A helical methionine, close in sequence to two acidic residues, was the most distinctive feature of the site on the target, an anti-sigma factor antagonist from Bacillales. The binder was an antibody Fv. All structures and effects described here were computed by prediction, not measured, and real binding may differ.

Target sequence: MNIQVEEIGGVTIIPLEGRLDGNNAGVAEGVFLGLFAEGKGTFVFDFSELQYISSAGLRVVLVAAKKLRASKGRMICANLAEQVYDVFEMSGFTSILEIAGTKEEALAKLQAGA

Starting design: VH: QVQLQESGPGLVKPSETLSLTCTVSGFSVSIYALHWVRQAPGKGLEWLGVITSLEETYYNTPFTSRLTISVDTSKNQFSLKLSSVTAADTAVYYCARFSSRYFEHWGQGTLVTVSS VL: EIVLTQSPDFQSVTPKEKVTITCRASQSVSSYLHWYQQKPDQSPKLLIKHASTLESGIPSRFSGSGSGTDFTLTINSLEAEDAATYYCQQTVNVLFTFGQGTKLEIK

Modelled complex:
């Protein structure tokens, strides 16, 4: 998994590709934690190229959500494919996370205000 | 098919801890979130909380200091503990599975009476 | 917290009448509003999901409508077996909440 982080209008975008599972969850978590340590507090996780997520992948998303909640930051998960959305729904994540249909919608929500 | 069954003591003394188990079949507790709901006699339904498939918990505001929801994956069971109970905690307690933003599957419910 | 207020709290009804129950949310719940029926000594039973979608196996005399903050459950031509308590519920995000319930009795 190659993660090319973007910055747009004070929002940090973490694009996820292919599979987020036990083989690469550590890489994704490390990218988030590094950015969080730099003082980034507003994130979009972009799932547009992600086809599969495991419980290890869900835990990365959960770690990010918990750290941002504790620091009064914010995150939105955007562009979930149907099969990834179904996993979020079954696991209870759609009830506890902000989800947007598109990256553009997510950016608009985050840039419009706290 | 999907089944949920609550169990535990029907009588709990005031100030003690109410403890219930939800035994499930037809689905894995490691994949699905589960919720607890209660209903005092003659009263409406009250959502208590949820445990996610990753064991993260979220509780209704009045219960944040007294409620613990947990899961035992080896037994395919969820648990509820409510500490420092009073007569106001007398209720039928339900476990329910959440799917597509609604509760499709409910257990039968179990009555817990808090009395001396 | 999203408060759901049902109206009426109680209604005594005659078979074959049309019955309307309302649920008002204190803030928008989009279409994440559901209706349950509960008969004495039974667990709640899902009737209507996502404001207007009838659950499989539920009689067509039940229907739901609304979005945002104002929702309605309608029973066209009430049957004796429809005597029960009805609840609305929102599931936008935690914390989930129920309406206080509407009890229907047969005259």
């Amino acid at each position: 998994m190659n993660i090319q982080v973007e910055e747009i209008g004070g929002v940090t975008i973490i694009p996820l590709e292919g599979r987020l599972d036990g083989n690469n969850a550590g890489v994704a978590e490390g990218v988030f934690l590094g950015l969080f340590a730099e003082g980034k507090g507003t994130f979009v996780f972009d799932f547009s190229e992600l086809q599969y997520i495991s419980s290890a992948g869900l835990r990365v998303v959960l770690v990010a959500a918990k750290k941002l909640r504790a620091s009064k930051g914010r995150m939105i998960c955007a562009n979930l494919a149907e099969q990834v959305y179904d996993v979020f729904e079954m696991s209870g994540f759609t009830s506890i996370l902000e989800i947007a249909g598109t990256k553009e919608e997510a950016l608009a929500k985050l840039q419009a205000g706290a | 098919q999907v089944q949920l069954q609550e169990s535990g003591p029907g009588l709990v003394k005031p100030s003690e801890t109410l403890s219930l188990t939800c035994t499930v079949s037809g689905f894995s507790v490691s994949i699905y979130a589960l919720h607890w709901v209660r209903q005092a006699p003659g009263k409406g339904l009250e959502w208590l909380g949820v445990i996610t498939s990753l064991e993260e918990t979220y509780y209704n505001t009045p219960f944040t200091s007294r409620l613990t929801i947990s899961v035992d994956t080896s037994k395919n069971q969820f648990s509820l503990k409510l500490s420092s109970v009073t007569a106001a905690d007398t209720a039928v307690y339900y476990c329910a599975r959440f799917s597509s933003r609604y509760f499709e599957h409910w257990g039968q419910g179990t009555l817990v009476t808090v009395s001396s | 917290e999203i408060v759901l207020t049902q109206s009426p709290d109680f209604q005594s009804v005659t078979p074959k009448e049309k019955v309307t129950i309302t649920c008002r949310a204190s803030q928008s719940v989009s279409s994440y509003l559901h209706w349950y029926q509960q008969k004495p000594d039974q667990s709640p039973k899902l009737l209507i999901k996502h404001a207007s979608t009838l659950e499989s196996g539920i009689p067509s005399r039940f229907s739901g409508s609304g979005s945002g903050t104002d929702f309605t459950l309608t029973i066209n031509s009430l049957e004796a077996e429809d005597a029960a308590t009805y609840y609305c519920q929102q599931t936008v995000n935690v914390l989930f909440t129920f309406g206080q319930g509407t009890k229907l009795e047969i005259k």

Residues are numbered sequentially along each chain, not by an antibody scheme. Antibody residues are marked heavy or light, and all others belong to the target. In the starting design, which served as the first lead, CDR-H1 lay against Met90, CDR-H2 met Ser91 and the helix running from Leu58 to Arg69, CDR-H3 reached Thr94, and CDR-L3 covered Ser95 and Ile96.

## Mutant 1: heavy F98E

Heavy F98E, in CDR-H3, sharply decreased predicted affinity. The phenylalanine had only grazed Ser95, and the mutant could not be placed reliably on the target. So little direct contact does not explain the loss. The ring may instead have supported the loop, a role poorly suited to a charged glutamate.

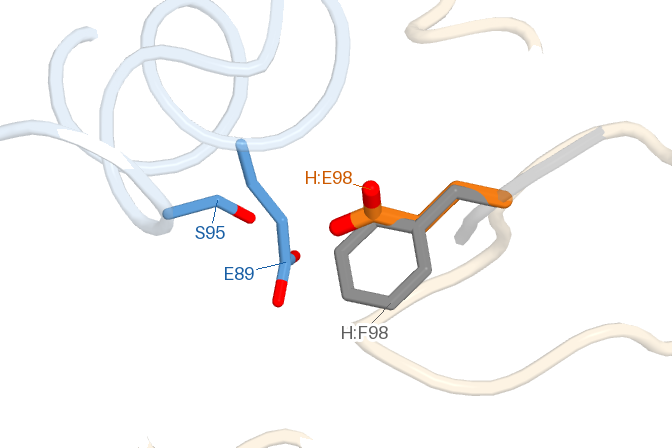
Heavy F98E laid onto the earlier design's pose near Glu89 and Ser95, with the old side chain gray, the new one orange and target residues blue. Only one of the repeated predictions is pictured each time, with dashes for its possible hydrogen bonds; the text counts only contacts that most of the models share.

## Mutant 2: heavy S53D

In CDR-H2, heavy S53D was predicted to be strongly deleterious. The serine had rested against Ser91, and the two backbones had shared a hydrogen bond. No dependable pose emerged with aspartate. Such a close approach probably left little room for a larger side chain, or for water to solvate a charge.

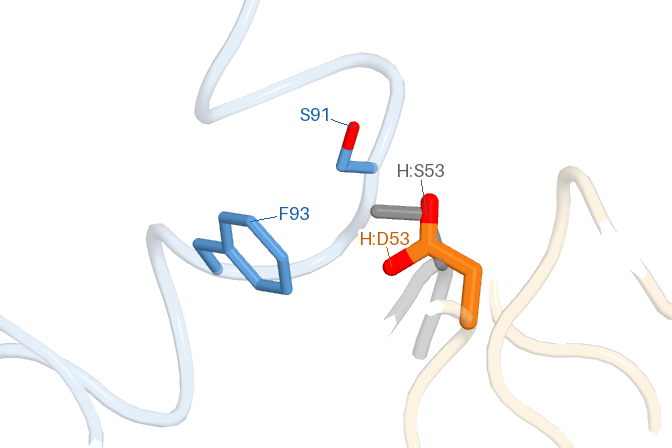
Heavy S53D beside target Ser91 and Phe93.

## Mutant 3: heavy L54D

The modelled interface deteriorated severely with heavy L54D. This CDR-H2 leucine had nestled among Leu58, Arg59, Leu62 and Phe93, whereas the mutant's position on the target was uncertain. Despite the nearby arginine, the patch was mostly hydrophobic and presumably a poor environment for a carboxylate.

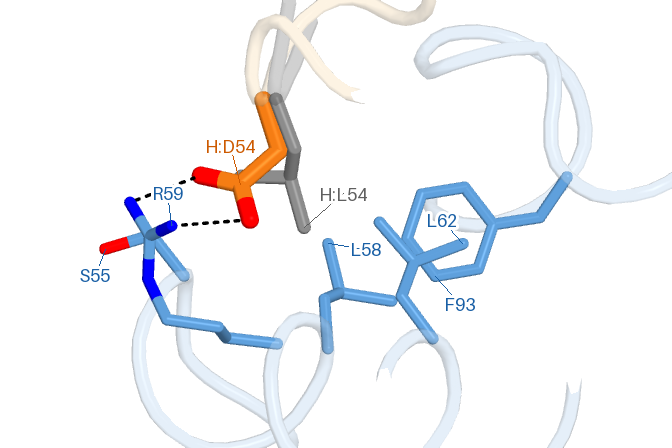
Heavy L54D among target Leu58, Arg59, Leu62 and Phe93.

## Mutant 4: heavy L54N

Heavy L54N also caused a large decrease in predicted affinity and gave no trustworthy pose. Asparagine resembles aspartate in size but is neutral, so charge alone could not account for both results. The likelier common cause was the loss of leucine's nonpolar surface against Leu58, Leu62 and Phe93.

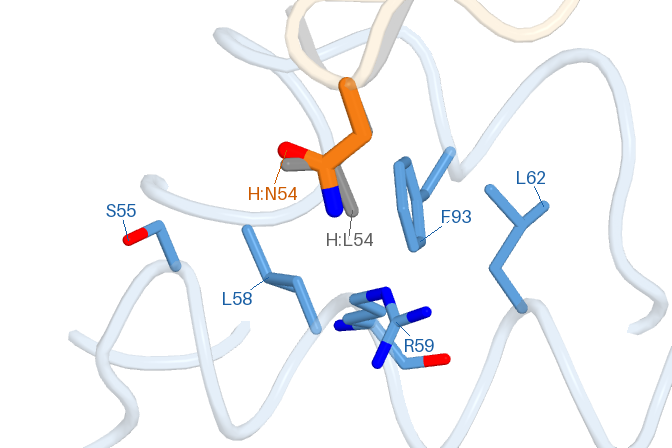
Heavy L54N with target Leu58, Arg59, Leu62 and Phe93.

## Mutant 5: heavy Y58F

Heavy Y58F, in CDR-H2, was predicted to be deleterious. The tyrosine had lain against Arg69 and Ile96 and formed a hydrogen bond to Arg69. Phenylalanine lacks only the hydroxyl, which suggested that this group helped in the starting design, although the mutant complex was too uncertain to show which contacts survived.

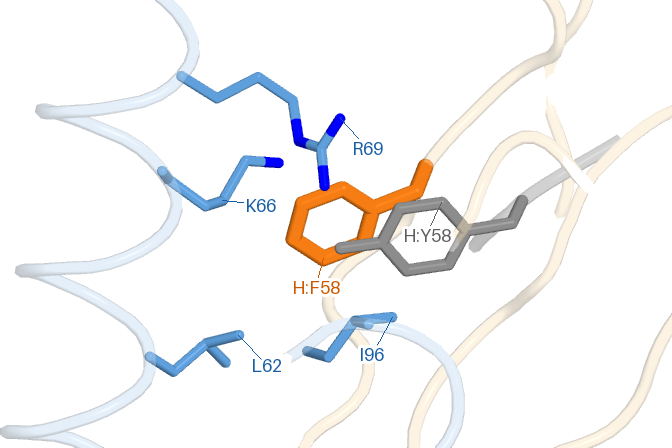
Heavy Y58F near target Leu62, Lys66, Arg69 and Ile96.

## Mutant 6: heavy Y32W

Predicted affinity increased with heavy Y32W, and this mutant became the current lead. Both the old and the new CDR-H1 side chain leaned on Met90, so no new partner explained the gain. The broader indole may have covered the methionine more fully, since its flexible, polarizable side chain pairs well with aromatic faces.

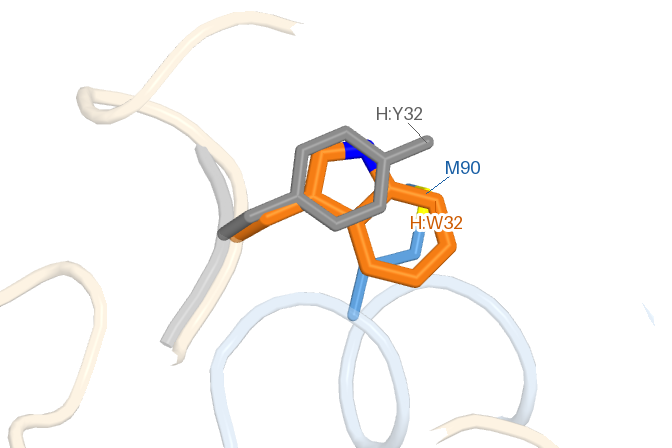
Heavy Y32W beside target Met90.

## Mutant 7: heavy R101A

With heavy R101A, in CDR-H3, the modelled interface deteriorated, and arginine was retained. The residue's backbone hydrogen bond to Glu89 persisted, but its bond to the backbone of Thr94 disappeared. Alanine has neither the reach nor the side-chain donors to make that bond, which plausibly accounted for the decline.

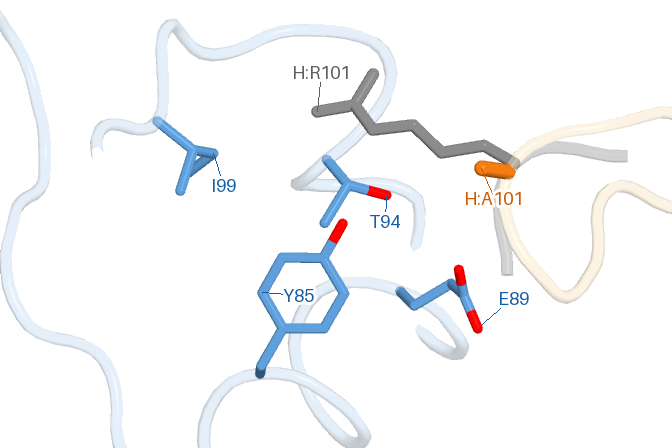
Heavy R101A with target Tyr85, Glu89, Thr94 and Ile99.

## Mutant 8: heavy S53F

Heavy S53F left predicted affinity far below that of the current lead. Where serine had paired its backbone with Ser91, phenylalanine yielded no reliable arrangement of the complex. An acidic and an aromatic replacement had now fared similarly, pointing to limited space as the likely constraint.

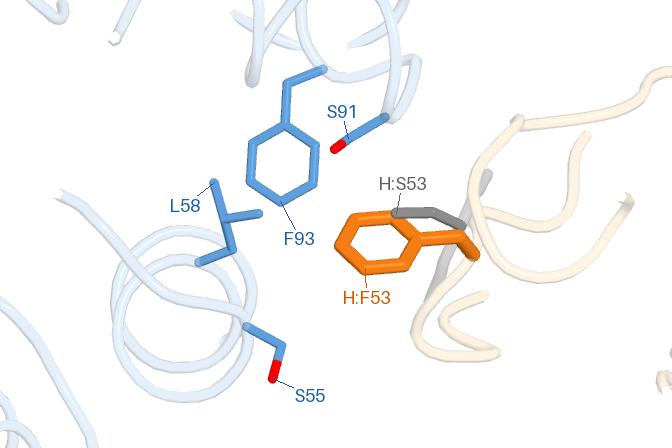
Heavy S53F near target Ser55, Leu58, Ser91 and Phe93.

## Mutant 9: heavy S99Y

The modelled interface improved greatly with heavy S99Y, which joined heavy Y32W in the current lead. The CDR-H3 serine had scarcely reached Glu89. Tyrosine extended across Asp86, Glu89 and Met90 and formed a hydrogen bond to Asp86. Its ring probably filled unused space along this helix while giving Met90 another aromatic neighbour.

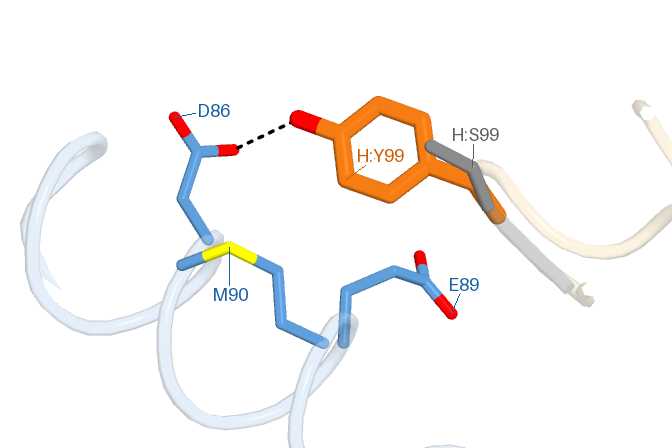
Heavy S99Y alongside target Asp86, Glu89 and Met90.

## Mutant 10: light N93L

Light N93L, in CDR-L3, was predicted to be beneficial and was carried forward. Asparagine had made hydrogen bonds to the backbones of Ser95 and Leu97, whereas leucine settled against Ile96 and Leu97. Elsewhere, heavy Tyr58 lost its hydrogen bond to Arg69. Burial of nonpolar surface apparently outweighed these polar losses, perhaps because hydrogen bonds exposed to competing water contribute little.

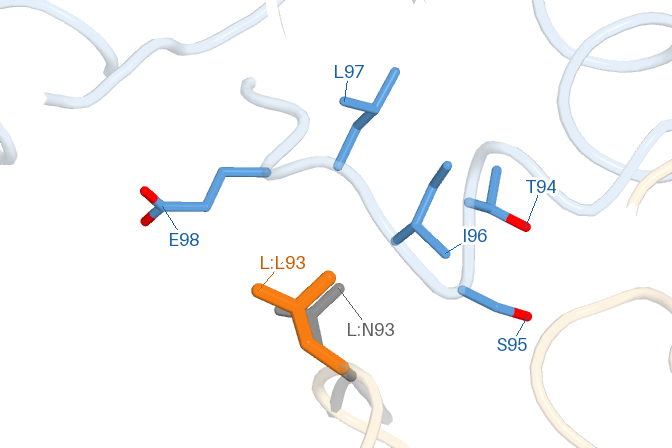
Light N93L beside the target segment from Thr94 to Glu98.

## Mutant 11: heavy T52N

A steep decrease in predicted affinity followed heavy T52N, in CDR-H2. Threonine had brushed Ser91, Phe93 and Ile96, and asparagine did the same while also grazing Gly92. Light Leu93 gained contact with Ser95, but heavy Tyr58 no longer rested on Arg69. The longer, more polar amide may have fitted poorly and shifted its neighbours, though the local contacts hardly explained so large an effect.

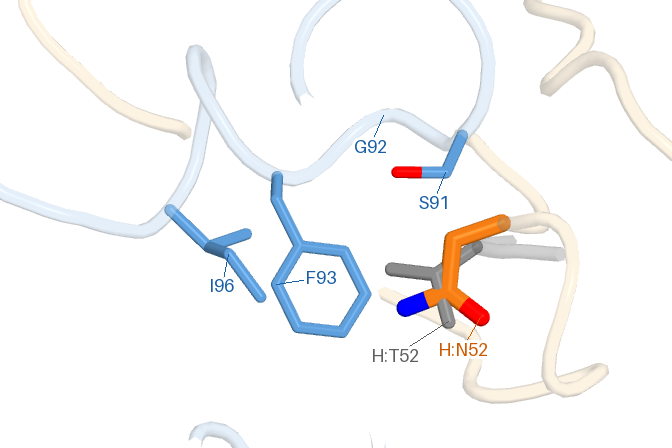
Heavy T52N with target Ser91, Gly92, Phe93 and Ile96.

## Mutant 12: light L93Y

Light L93Y was predicted to be deleterious, so leucine stayed. The contacts with Ile96 and Leu97 gave way to a marginal touch on Ser95. The long, rigid tyrosine seemed unable to lie where the compact leucine had, suggesting that shape mattered more here than added surface.

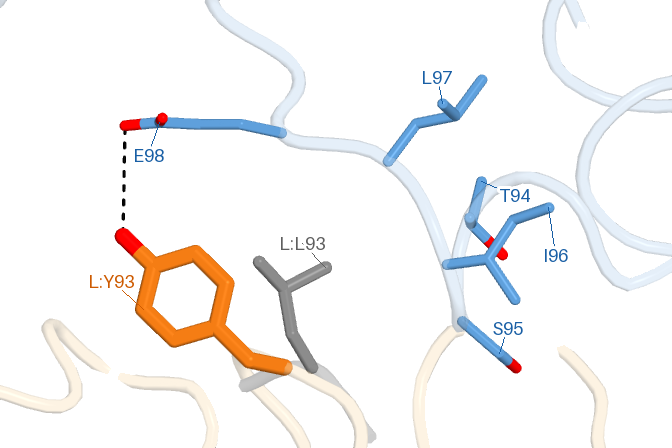
Light L93Y near target Ser95, Ile96 and Leu97.

## Mutant 13: heavy W32Y

Heavy W32Y, which restored the starting residue, greatly decreased predicted affinity. Either ring contacted Met90, so the contacts again did not distinguish them. The result agreed with better coverage by the indole, and indicated that tryptophan still mattered after heavy Tyr99 had arrived at the same methionine.

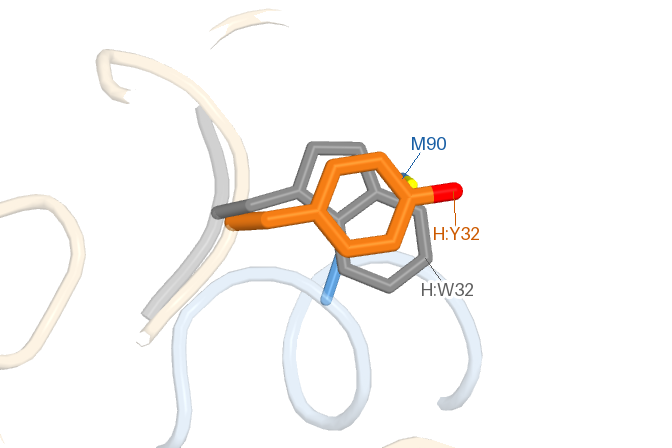
Heavy W32Y next to target Met90.

## Mutant 14: heavy Y58L

The change heavy Y58L made the modelled interface deteriorate. Leucine kept the contact with Ile96 but lost the one with Arg69. Because the tyrosine in the current lead no longer formed a hydrogen bond to that arginine, the loss probably reflected its reach and flat ring, against which an arginine side chain can lie.

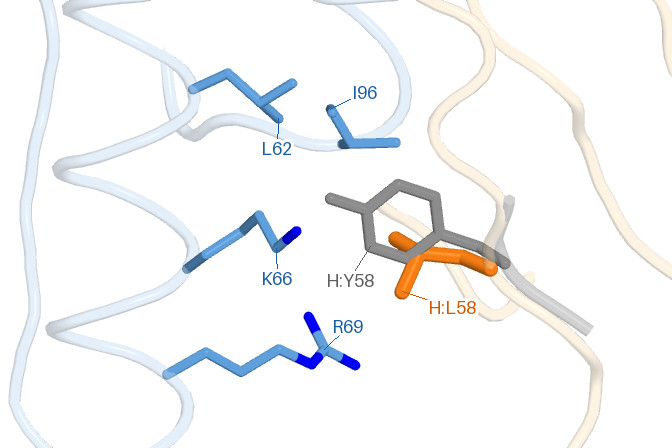
Heavy Y58L with target Leu62, Lys66, Arg69 and Ile96.

## Mutant 15: heavy Y99W

Heavy Y99W was predicted to be neutral, and the current lead kept tyrosine. Tryptophan still covered Asp86, Glu89 and Met90 but lacked the hydrogen bond to Asp86. Meanwhile, heavy Phe98 made fuller contact with Glu89, and heavy Arg101 gained a hydrogen bond to Tyr85. Either aromatic coverage was the main requirement, or these additions offset the missing bond.

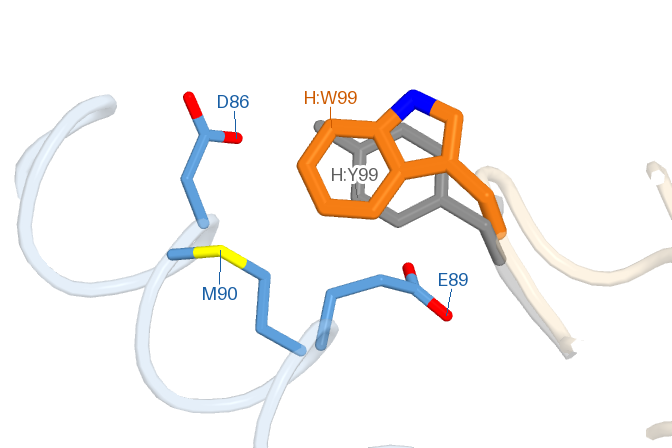
Heavy Y99W alongside target Asp86, Glu89 and Met90.

## Mutant 16: heavy T52S

Predicted affinity decreased with heavy T52S. Serine kept the same faint contacts with Ser91, Phe93 and Ile96, leaving no evident cause at the interface. Taken with the asparagine mutant, this suggested that threonine's branched shape filled a small space or steadied CDR-H2.

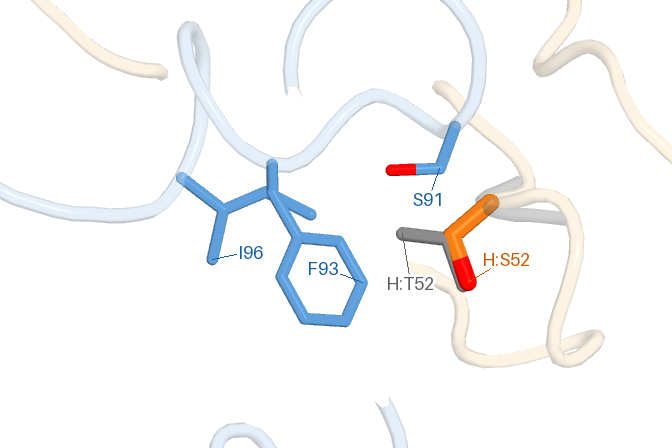
Heavy T52S near target Ser91, Phe93 and Ile96.

## Mutant 17: heavy F98G

Heavy F98G was predicted to be highly deleterious. In the current lead, the phenylalanine skimmed Glu89, Thr94 and Ser95, and glycine retained only the touch on Glu89. In addition, heavy Tyr58 lost its packing against Arg69, as did heavy Tyr99 against Asp86. These indirect losses, together with the glutamate result, were consistent with a ring that braced the binding loops.

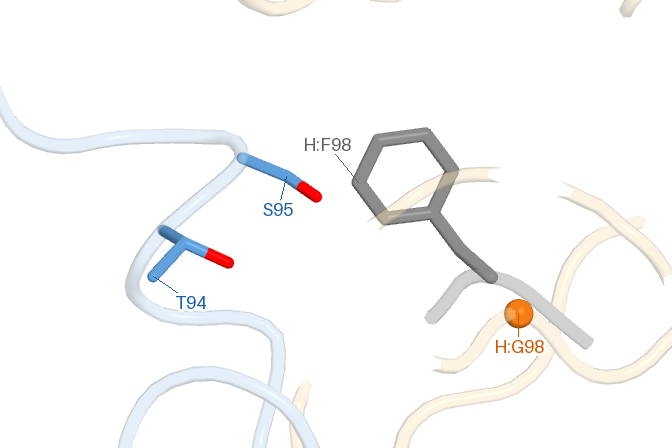
Heavy F98G beside target Thr94 and Ser95.

## Mutant 18: light F96Y

The modelled interface deteriorated with light F96Y, in CDR-L3, and the change was not kept. Tyrosine preserved the ring's contact with Ser95 and added a hydrogen bond to it, but heavy Tyr58 lost its packing against Arg69. Accommodating the hydroxyl, and stripping it of water, may have cost more than the new bond returned.

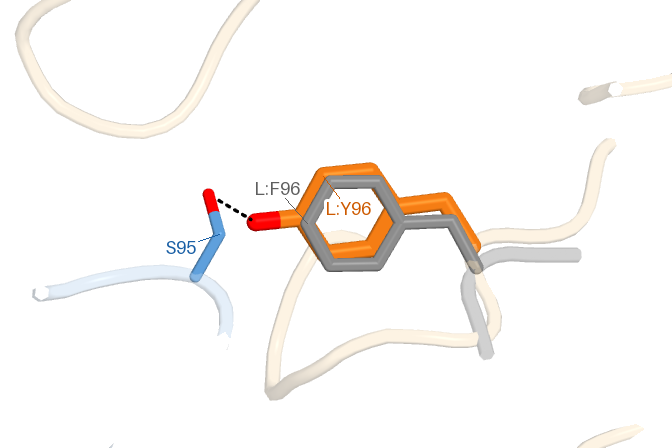
Light F96Y next to target Ser95.

## The final design and the target's preferences

The best design overall was mutant 10, which carried heavy Y32W, heavy S99Y and light N93L. Its predicted affinity was far higher than that of the starting design, and its interface was modelled with confidence.

Final design: VH: QVQLQESGPGLVKPSETLSLTCTVSGFSVSIWALHWVRQAPGKGLEWLGVITSLEETYYNTPFTSRLTISVDTSKNQFSLKLSSVTAADTAVYYCARFYSRYFEHWGQGTLVTVSS VL: EIVLTQSPDFQSVTPKEKVTITCRASQSVSSYLHWYQQKPDQSPKLLIKHASTLESGIPSRFSGSGSGTDFTLTINSLEAEDAATYYCQQTVLVLFTFGQGTKLEIK

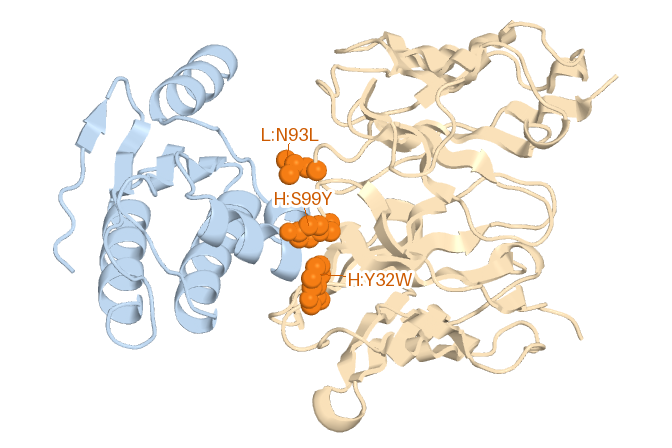
The whole final complex, with the target pale blue, the binder pale orange and the side chains that differ from the start as orange spheres.

The predictions favored large aromatic side chains around Met90: tryptophan at heavy 32, and tyrosine or tryptophan at heavy 99, where the ring also covered Asp86 and Glu89. Two hydrophobic patches each suited a leucine, with heavy Leu54 against Leu58, Leu62 and Phe93, and light Leu93 against Ile96 and Leu97. Heavy Tyr58 was preferred for spanning Arg69 and Ile96, and heavy Arg101 for reaching the backbone of Thr94.

Backbone hydrogen bonds linked heavy Ala33 to Met90, heavy Ser53 to Ser91 and light Val94 to Ser95, and heavy Glu56 formed a salt bridge with Lys66, though none of these bonds was tested in isolation. The models also favored a small serine at heavy 53, threonine at heavy 52, and phenylalanine at both heavy 98 and light 96.

The changes to avoid, according to the predictions, were polar residues at heavy 54, added bulk or charge at heavy 53, tyrosine at light 93 or light 96, and trimming of heavy Tyr58 or heavy Arg101. Sparse contact did not make heavy Thr52 or heavy Phe98 safe to replace, and a well-fitted aromatic or aliphatic surface generally appeared to count for more than an extra hydrogen bond.